Target, a PTS EIIB type-3 domain-containing protein from Thomasclavelia: MKRILLLCAAGITTSLLTKKLDDLIREVNEEYQVIACPVAEVAIQGIQAEILLLSPQVRFNYAKIQQMFPDKLVLKIGAEDYKNLNAEKIIKDLKNNLK

Starting design, an 87-residue minibinder: SLEERTVSYFAIFVRAANRGESLPSAAEKAFMKAIDDEDDDVLPGLNDGLTALGNDPDRLREVLAETSADSPDEEIARAYRKVIRAR

Backbone model:
């Protein structure tokens, strides 16, 4: 099972978005799962992740996280897509960056 | 200043929590206002402050007891500085 890690800010729950993303990615490729965690855990939780998604609230960490994992895909979720829970657009952007 | 702007967003959390909003909802409001304003420089300090409160329930209760939904930013600034210093 390959892991996509959704990185979240302190105190924020992303369970609905995480579930929507997890459901959609499994329809495309059953070997992937989406799991959320606080950005503070990225150094440990990111080791086993194939892909890292940053919620907009933690976009300040983008460069540091990409440097920490130079061989991994690190993507920022757009603020509008996050606010609207637009999981379809997020998965589309993810697929476009895999090409 | 960066601290003053960070306090203004932290105040959104404090006021919402004082109004009885859930802590996750209050936190979301604070972060998303900063995102809407495109003020990325405040995001680390805001995250640090909310992390500190999440790790210290007694401190959170103290902050809410000392403030209200109507507290001006200066009053909340004192609470914010205590939170950051204690972490």
């Amino acid at each position: 099972m390959k892991r996509i890690l959704l990185l979240c800010a302190a105190g924020i729950t992303t369970s609905l978005l995480t579930k929507k993303l997890d459901d959609l990615i499994r329809e495309v490729n059953e070997e992937y799962q989406v799991i959320a965690c606080p950005v503070a855990e990225v150094a440990i939780q990111g080791i086993q992740a194939e892909i890292l998604l940053l919620s907009p609230q933690v976009r300040f960490n983008y460069a540091k996280i990409q440097q920490m994992f130079p061989d991994k895909l690190v993507l920022k979720i757009g603020a509008e897509d996050y606010k609207n829970l637009n999981a379809e657009k997020i998965i589309k952007d993810l697929k476009n960056n895999l090409k | 200043s960066l601290e003053e702007r960070t306090v203004s967003y932290f105040a959104i959390f404090v006021r919402a929590a004082n109004r009885g909003e859930s802590l996750p909802s209050a936190a979301e409001k604070a972060f998303m206002k900063a995102i809407d304003d495109e003020d990325d420089d405040v995001l680390p300090g805001l995250n640090d402050g909310l992390t500190a409160l999440g790790n210290d329930p007694d401190r959170l209760r103290e902050v809410l007891a000392e403030t209200s939904a109507d507290s001006p930013d200066e009053e909340i600034a004192r609470a914010y500085r205590k939170v950051i210093r204690a972490r």

The target site comprised two loop segments, Ala9 to Gly11 and Pro56 to Val58, flanked by the helical residues Ile12, Thr13, Val39, Arg59, Phe60, Ala79, Tyr82 and Lys83. The starting binder met it with helices 2 and 3. Binder Phe31, Met32 and Ile35 lay around target Gln57, binder Leu43 and Pro44 covered target Phe60, and binder Asp36 and Asp40 formed salt bridges with target Lys83 and Arg59, respectively.

All structures and binding changes here were computed, and none was measured in the lab. Each round applied substitutions to the reference, the best design up to that point, initially the starting sequence.

## Round 1: positions 28, 32 and 44

Glu28→Asp + Met32→Phe + Pro44→Arg was predicted to improve binding by a large margin, and the variant became the reference. Glu28 had hydrogen-bonded to target Gln57 and Tyr82. The shorter Asp28 instead lay against target Gly11 and Ile12, hydrogen-bonding to Thr13 and the backbone of Ile12 and Thr13. A carboxylate plausibly suited this spot, where a loop enters a helix and backbone amides tend to be exposed.

Phe32 kept target Tyr82 and Lys83 while exchanging Gln57 for Thr13, and Arg44 stayed on target Phe60. No substitution could be credited separately.

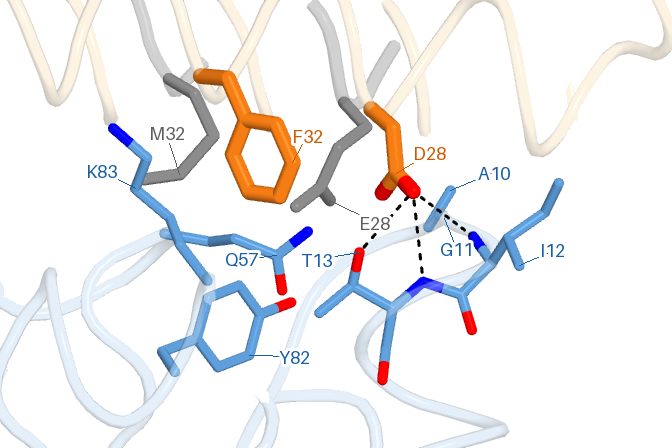
Glu28→Asp and Met32→Phe near target Ile12, Thr13, Tyr82 and Lys83, with old side chains gray, new ones orange and target residues blue. Dashes in these pictures mark polar contacts in a single prediction; the discussion ignores those that don't recur across predictions.

## Round 2: positions 6, 43 and 63

The Thr6→Val + Leu43→Pro + Val63→Leu change badly hurt predicted binding and was discarded. No reliable complex emerged. Only Leu43 had been in steady contact, with target Gln57 and Phe60. Proline may have distorted helix 3 there, although the other substitutions could have disturbed the fold.

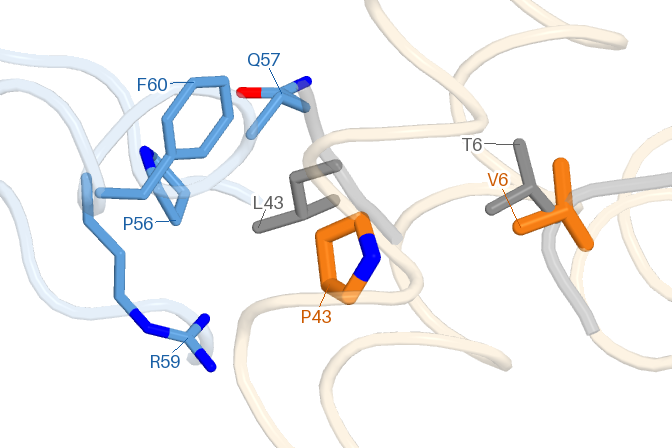
Leu43→Pro and Thr6→Val, shown with target Gln57, Arg59 and Phe60.

## Round 3: positions 31 and 40

With Phe31→Ala + Asp40→Gln applied, predicted binding went down steeply, and the reference stood. The binder's placement became uncertain. Alanine removed the ring that had rested on target Ala9 and Gln57, and glutamine removed the charge paired with target Arg59. Either loss could have been responsible.

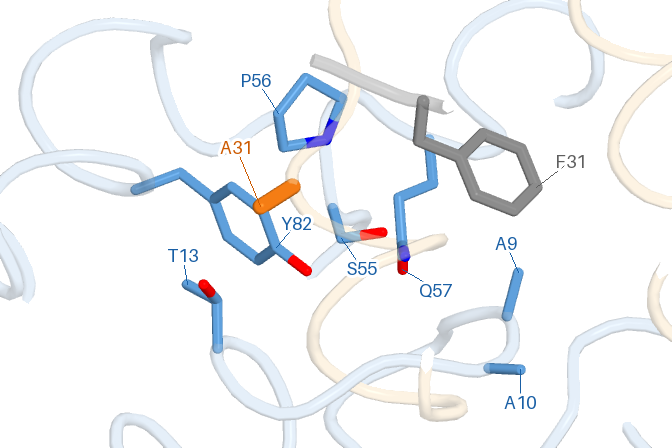
Phe31→Ala laid onto the reference pose, near target Ala9 and Gln57.

## Round 4: positions 31, 40 and 43

Phe31→Met + Asp40→Gly + Leu43→Glu was evaluated, and the computed call was strongly unfavorable, so it was dropped. No dependable pose was found. Methionine lacked the flat ring that had met target Ala9 and Gln57, glycine could not pair with target Arg59, and glutamate put a charge where leucine had covered target Phe60. Their effects could not be separated.

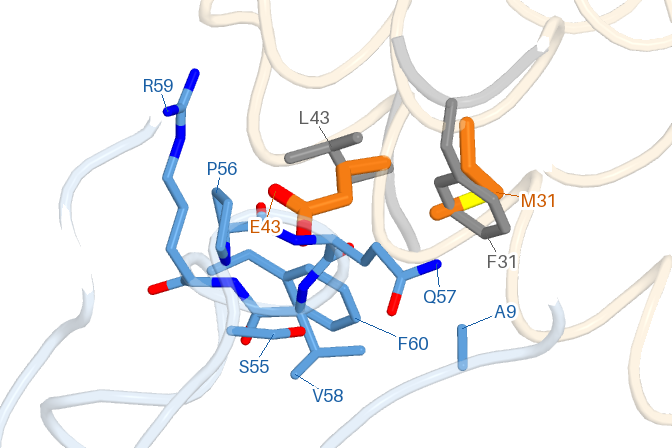
Leu43→Glu and Phe31→Met laid onto the reference pose, near target Ala9, Gln57 and Phe60.

## Round 5: positions 31 and 84

Phe31→Tyr + Ile84→Ala was predicted to impair binding severely and was not kept. Tyr31 retained target Ala9 and Gln57 and added Ile12, but the pose shifted: binder Pro24 and Asp28 lost their packing with target Gly11, and binder Ala27 left target Ala10. Position 84, in helix 5, had no lasting target contact before or after, so any effect there was presumably indirect.

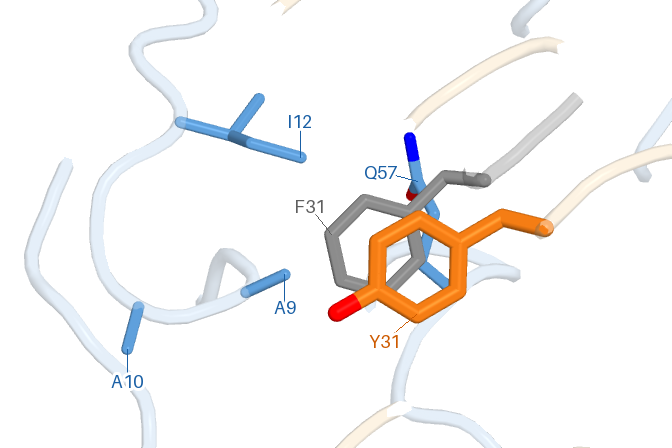
Phe31→Tyr with target Ala9, Ala10, Ile12 and Gln57.

## Round 6: positions 27 and 32

The Ala27→Pro + Phe32→Ile change sharply hurt predicted binding and was rejected. The complex could not be modelled with confidence. Proline may have strained helix 2 where Ala27 had met target Ala10, and isoleucine may have been too short to span target Thr13, Tyr82 and Lys83 as Phe32 had.

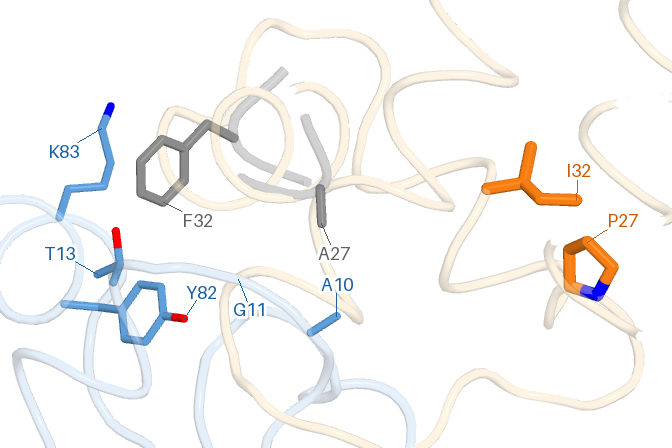
Phe32→Ile and Ala27→Pro laid onto the reference pose, near target Ala10, Thr13, Tyr82 and Lys83.

## Round 7: position 31

With Phe31→Tyr applied alone, predicted binding went down, and the reference was unchanged. Tyrosine kept target Ala9 and Gln57, yet the pose shifted again, with the same losses at target Ala10 and Gly11 as in round 5. The added hydroxyl apparently altered how helix 2 sat in this background. The milder decline suggested that Ile84→Ala had carried a cost of its own.

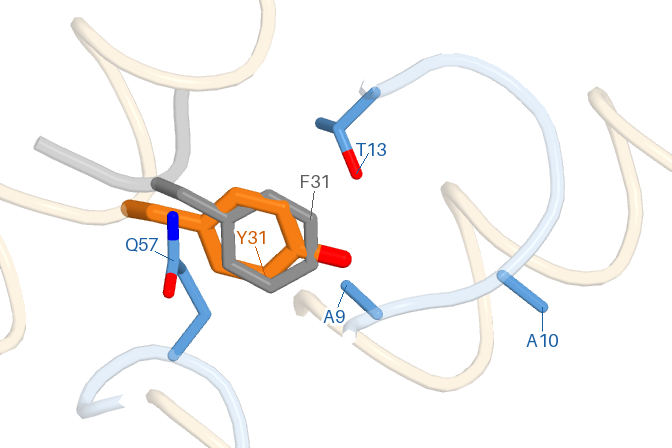
Phe31→Tyr with target Ala9, Ala10, Thr13 and Gln57.

## Round 8: positions 32 and 35

For Phe32→Tyr + Ile35→Glu, the computed call was strongly unfavorable, and the pair was set aside. No trustworthy pose resulted. Ile35 had lain against target Pro56 and Gln57, where a charge might have been costly to bury. A hydroxyl on the ring beside target Tyr82 and Lys83 could also have interfered.

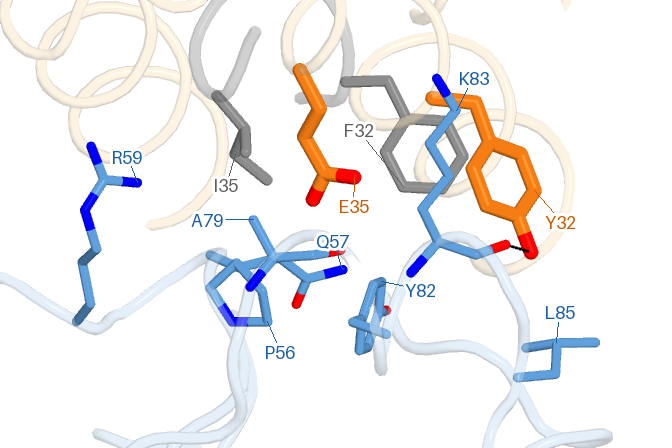
Ile35→Glu and Phe32→Tyr near target Pro56, Gln57, Tyr82 and Lys83.

## Round 9: positions 27, 32 and 44

Ala27→Lys + Phe32→Leu + Arg44→Ile was expected from the model to impair binding greatly and was discarded. There was no convincing arrangement to inspect. Lysine may have crowded target Ala10, leucine offered less surface to target Thr13, Tyr82 and Lys83, and isoleucine lacked arginine's reach and charge beside target Phe60.

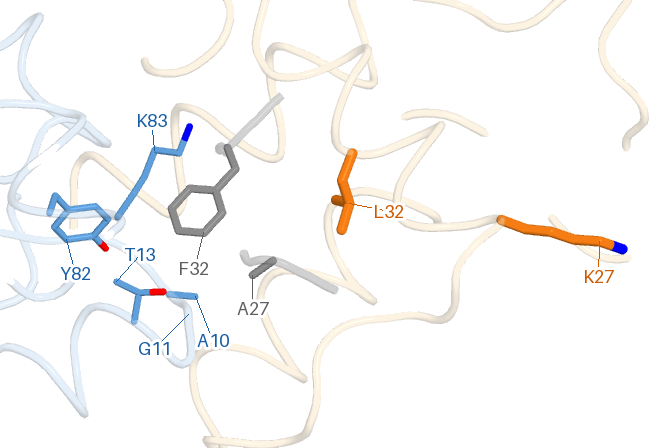
Phe32→Leu and Ala27→Lys laid onto the reference pose, near target Ala10, Thr13, Tyr82 and Lys83.

## Round 10: positions 31 and 47

The Phe31→Tyr + Asn47→Tyr change helped predicted binding, and both substitutions entered the reference. Asn47 had only grazed target Ala9, Val39 and Val58, whereas Tyr47 settled against them and Phe60. Tyr31 still met target Ala9 and Gln57. Elsewhere, binder Ile35 reached target Ala79 and Lys83 and the backbone of binder Asp37 hydrogen-bonded to target Arg59, while binder Phe32 lost target Tyr82.

Since Phe31→Tyr alone had been unfavorable on the same reference, the gain pointed to Tyr47, alone or together with Tyr31. Its ring presumably filled a nonpolar patch that asparagine had left open.

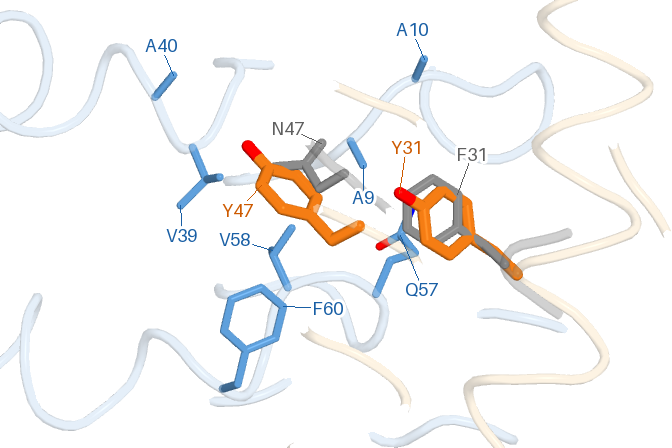
Asn47→Tyr and Phe31→Tyr with target Ala9, Val39, Gln57, Val58 and Phe60.

## Round 11: position 25

With Ser25→Val applied, predicted binding went up, and this variant became the reference. Serine had only brushed target Ile12, while valine made steady contact, probably because its branched hydrocarbon matched that nonpolar side chain. Binder Ala27 also regained target Ala10. Binder Ile35 traded target Gln57 for Tyr82, and binder Tyr47 lost target Val39.

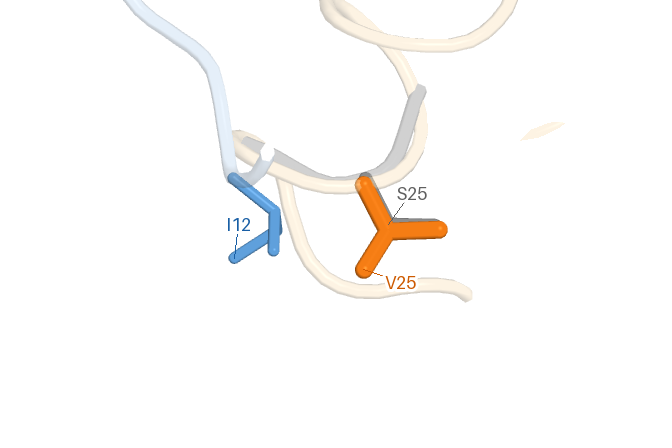
Ser25→Val beside target Ile12.

## Round 12: positions 27, 32 and 36

Ala27→Val + Phe32→Ala + Asp36→Glu drew an unfavorable computed call and was not adopted. Val27 still touched target Ala10, but Ala32 lost target Thr13 and Lys83. Glu36 only skimmed target Lys83, forfeiting the salt bridge despite its unchanged charge. Binder Ile35 also left that lysine, so its uncovering was a plausible cause.

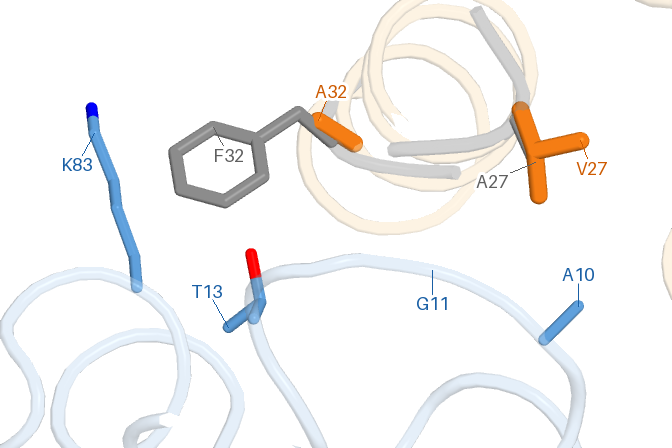
Ala27→Val and Phe32→Ala with target Ala10, Thr13 and Lys83.

## Round 13: positions 28, 31 and 40

Asp28→Arg + Tyr31→Thr + Asp40→Glu was predicted to impair binding drastically, leaving the reference in place. No credible pose remained. Arginine could not accept hydrogen bonds as Asp28 had around target Ile12 and Thr13, threonine removed the ring from target Ala9 and Gln57, and glutamate lengthened the partner of target Arg59. Any of these might have contributed.

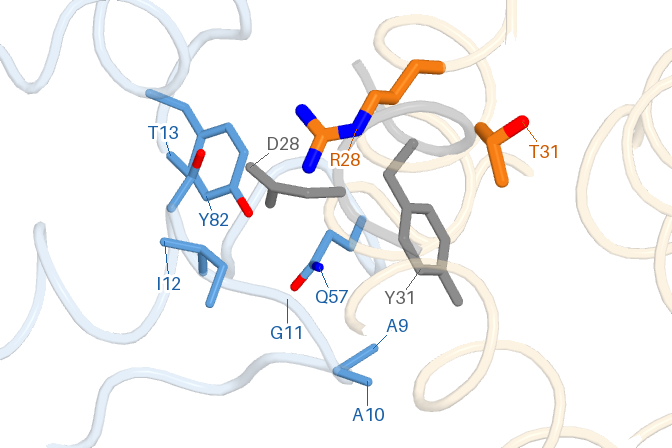
Asp28→Arg and Tyr31→Thr laid onto the reference pose, near target Ala9, Ile12, Thr13 and Gln57.

## Round 14: positions 27 and 28

The Ala27→Val + Asp28→Glu change hurt predicted binding and was dropped. Glu28 preserved the hydrogen bonds to target Ile12 and Thr13 but lost the close fit against Gly11 through Thr13. Val27 left target Ala10, and binder Pro24 left target Gly11. The larger pair seemed to hold helix 2 off the loop.

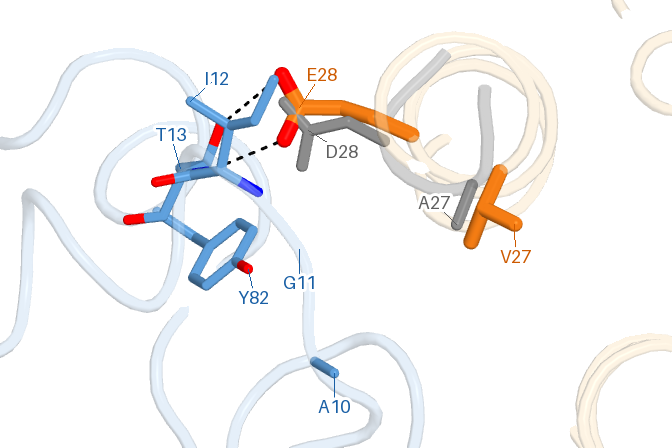
Asp28→Glu and Ala27→Val with target Ala10, Gly11, Ile12 and Thr13.

## Round 15: positions 24 and 44

With Pro24→Ala + Arg44→Glu applied, predicted binding fell steeply, and the reference stood. Ala24 still met target Gly11 and Ile12, and Glu44 still met target Phe60, so these contacts did not explain the decline. Binder Asp28, however, lost its packing with target Ile12 and Thr13. Removing proline may have loosened the start of helix 2, or the charge reversal may have been poorly tolerated.

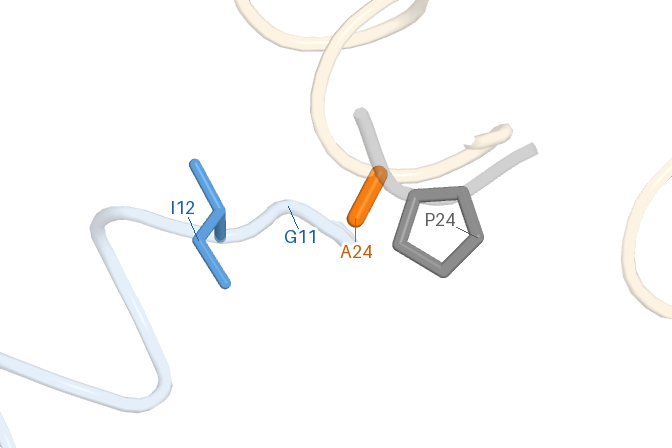
Pro24→Ala beside target Gly11 and Ile12.

## Round 16: positions 43, 44 and 47

Leu43→Val + Arg44→Lys + Tyr47→Thr received a strongly unfavorable computed call and was rejected. The pose was too uncertain to read. All three original residues had touched target Phe60, with Tyr47 also covering target Ala9 and Val58. Shrinking them together likely left that nonpolar face underfilled.

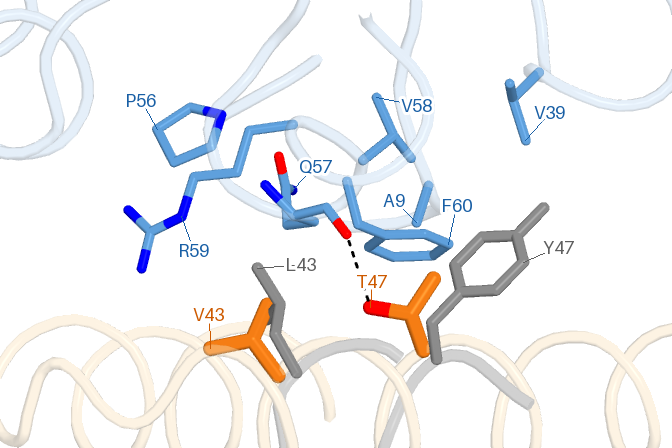
Tyr47→Thr and Leu43→Val laid onto the reference pose, near target Ala9, Val58 and Phe60.

## Round 17: position 43

Leu43→Met was predicted to impair binding and was not kept. Methionine retained target Gln57 and Phe60 but lost Arg59. The backbone hydrogen bond from binder Asp37 to that arginine also disappeared, as did the contact of binder Ala27 with target Ala10. Leucine's branched shape appeared to matter beyond hydrophobicity alone.

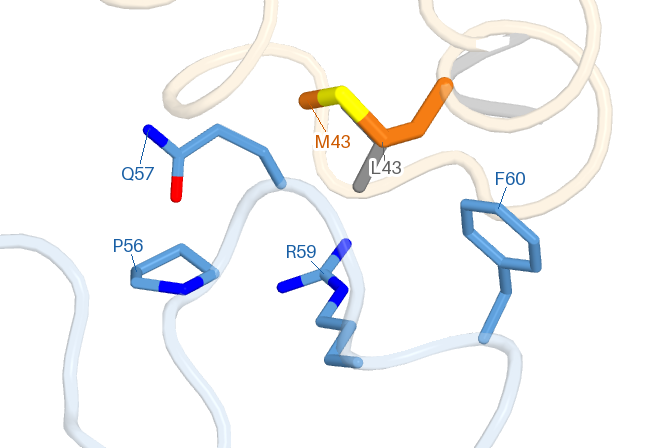
Leu43→Met with target Pro56, Gln57, Arg59 and Phe60.

## Round 18: positions 32 and 35

The Phe32→Gln + Ile35→Tyr change severely hurt predicted binding and was discarded. Gln32 kept target Lys83 but lost Thr13. Tyr35 traded target Lys83 for Gln57 while retaining Pro56, Ala79, Tyr82 and its backbone hydrogen bond to Arg59. Poorer nonpolar coverage was a possible cause, but these modest contact changes did not account for so large a decline.

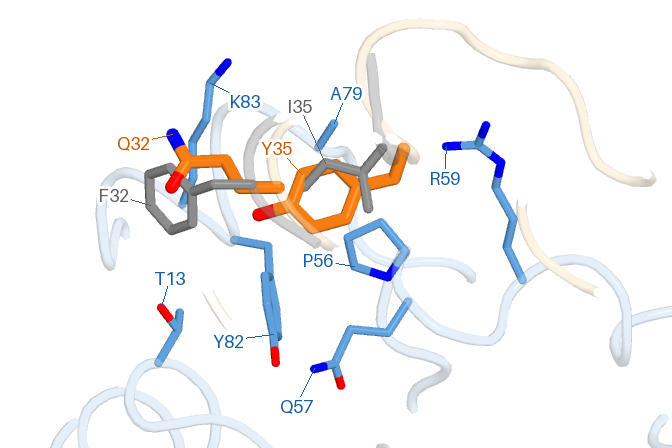
Ile35→Tyr and Phe32→Gln with target Thr13, Pro56, Gln57, Tyr82 and Lys83.

## The design and its target

The best design came from round 11 and carried Ser25→Val + Glu28→Asp + Phe31→Tyr + Met32→Phe + Pro44→Arg + Asn47→Tyr. It had a confidently modelled interface and was predicted to bind far better than the start.

Final sequence: SLEERTVSYFAIFVRAANRGESLPVAADKAYFKAIDDEDDDVLRGLYDGLTALGNDPDRLREVLAETSADSPDEEIARAYRKVIRAR

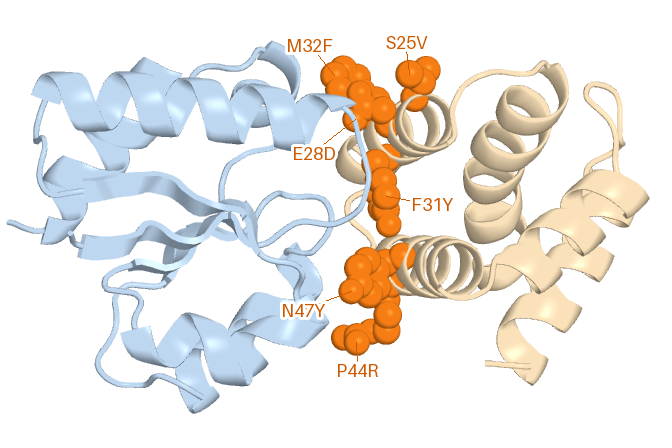
The final complex, with the target pale blue, the binder pale orange and side chains that differ from the start as orange spheres.

The predictions favored a close fit of helix 2 against target Ala10 to Thr13, with binder Pro24, a nonpolar Val25, a small Ala27 and a short, hydrogen-bond-accepting Asp28. They favored aromatic rings at binder positions 31 and 32, although Tyr31 appeared in an improved design only alongside Tyr47. Binder Ile35 supplied nonpolar contact with target Pro56, Ala79 and Tyr82, while binder Asp36 and Asp40 paired with target Lys83 and Arg59. Around target Phe60, the preferred binder residues were a branched Leu43, Arg44 and an aromatic Tyr47 reaching target Ala9 and Val58.

The predictions disfavored variants with new prolines in the interface helices, larger residues at binder positions 27 and 28, lost rings at 31, 32 or 47, acids at 35, 43 or 44, or replacements for Asp36 and Asp40. Most of those substitutions were tested only in combination, so the clearest single-position evidence was for valine over serine at 25 and leucine over methionine at 43.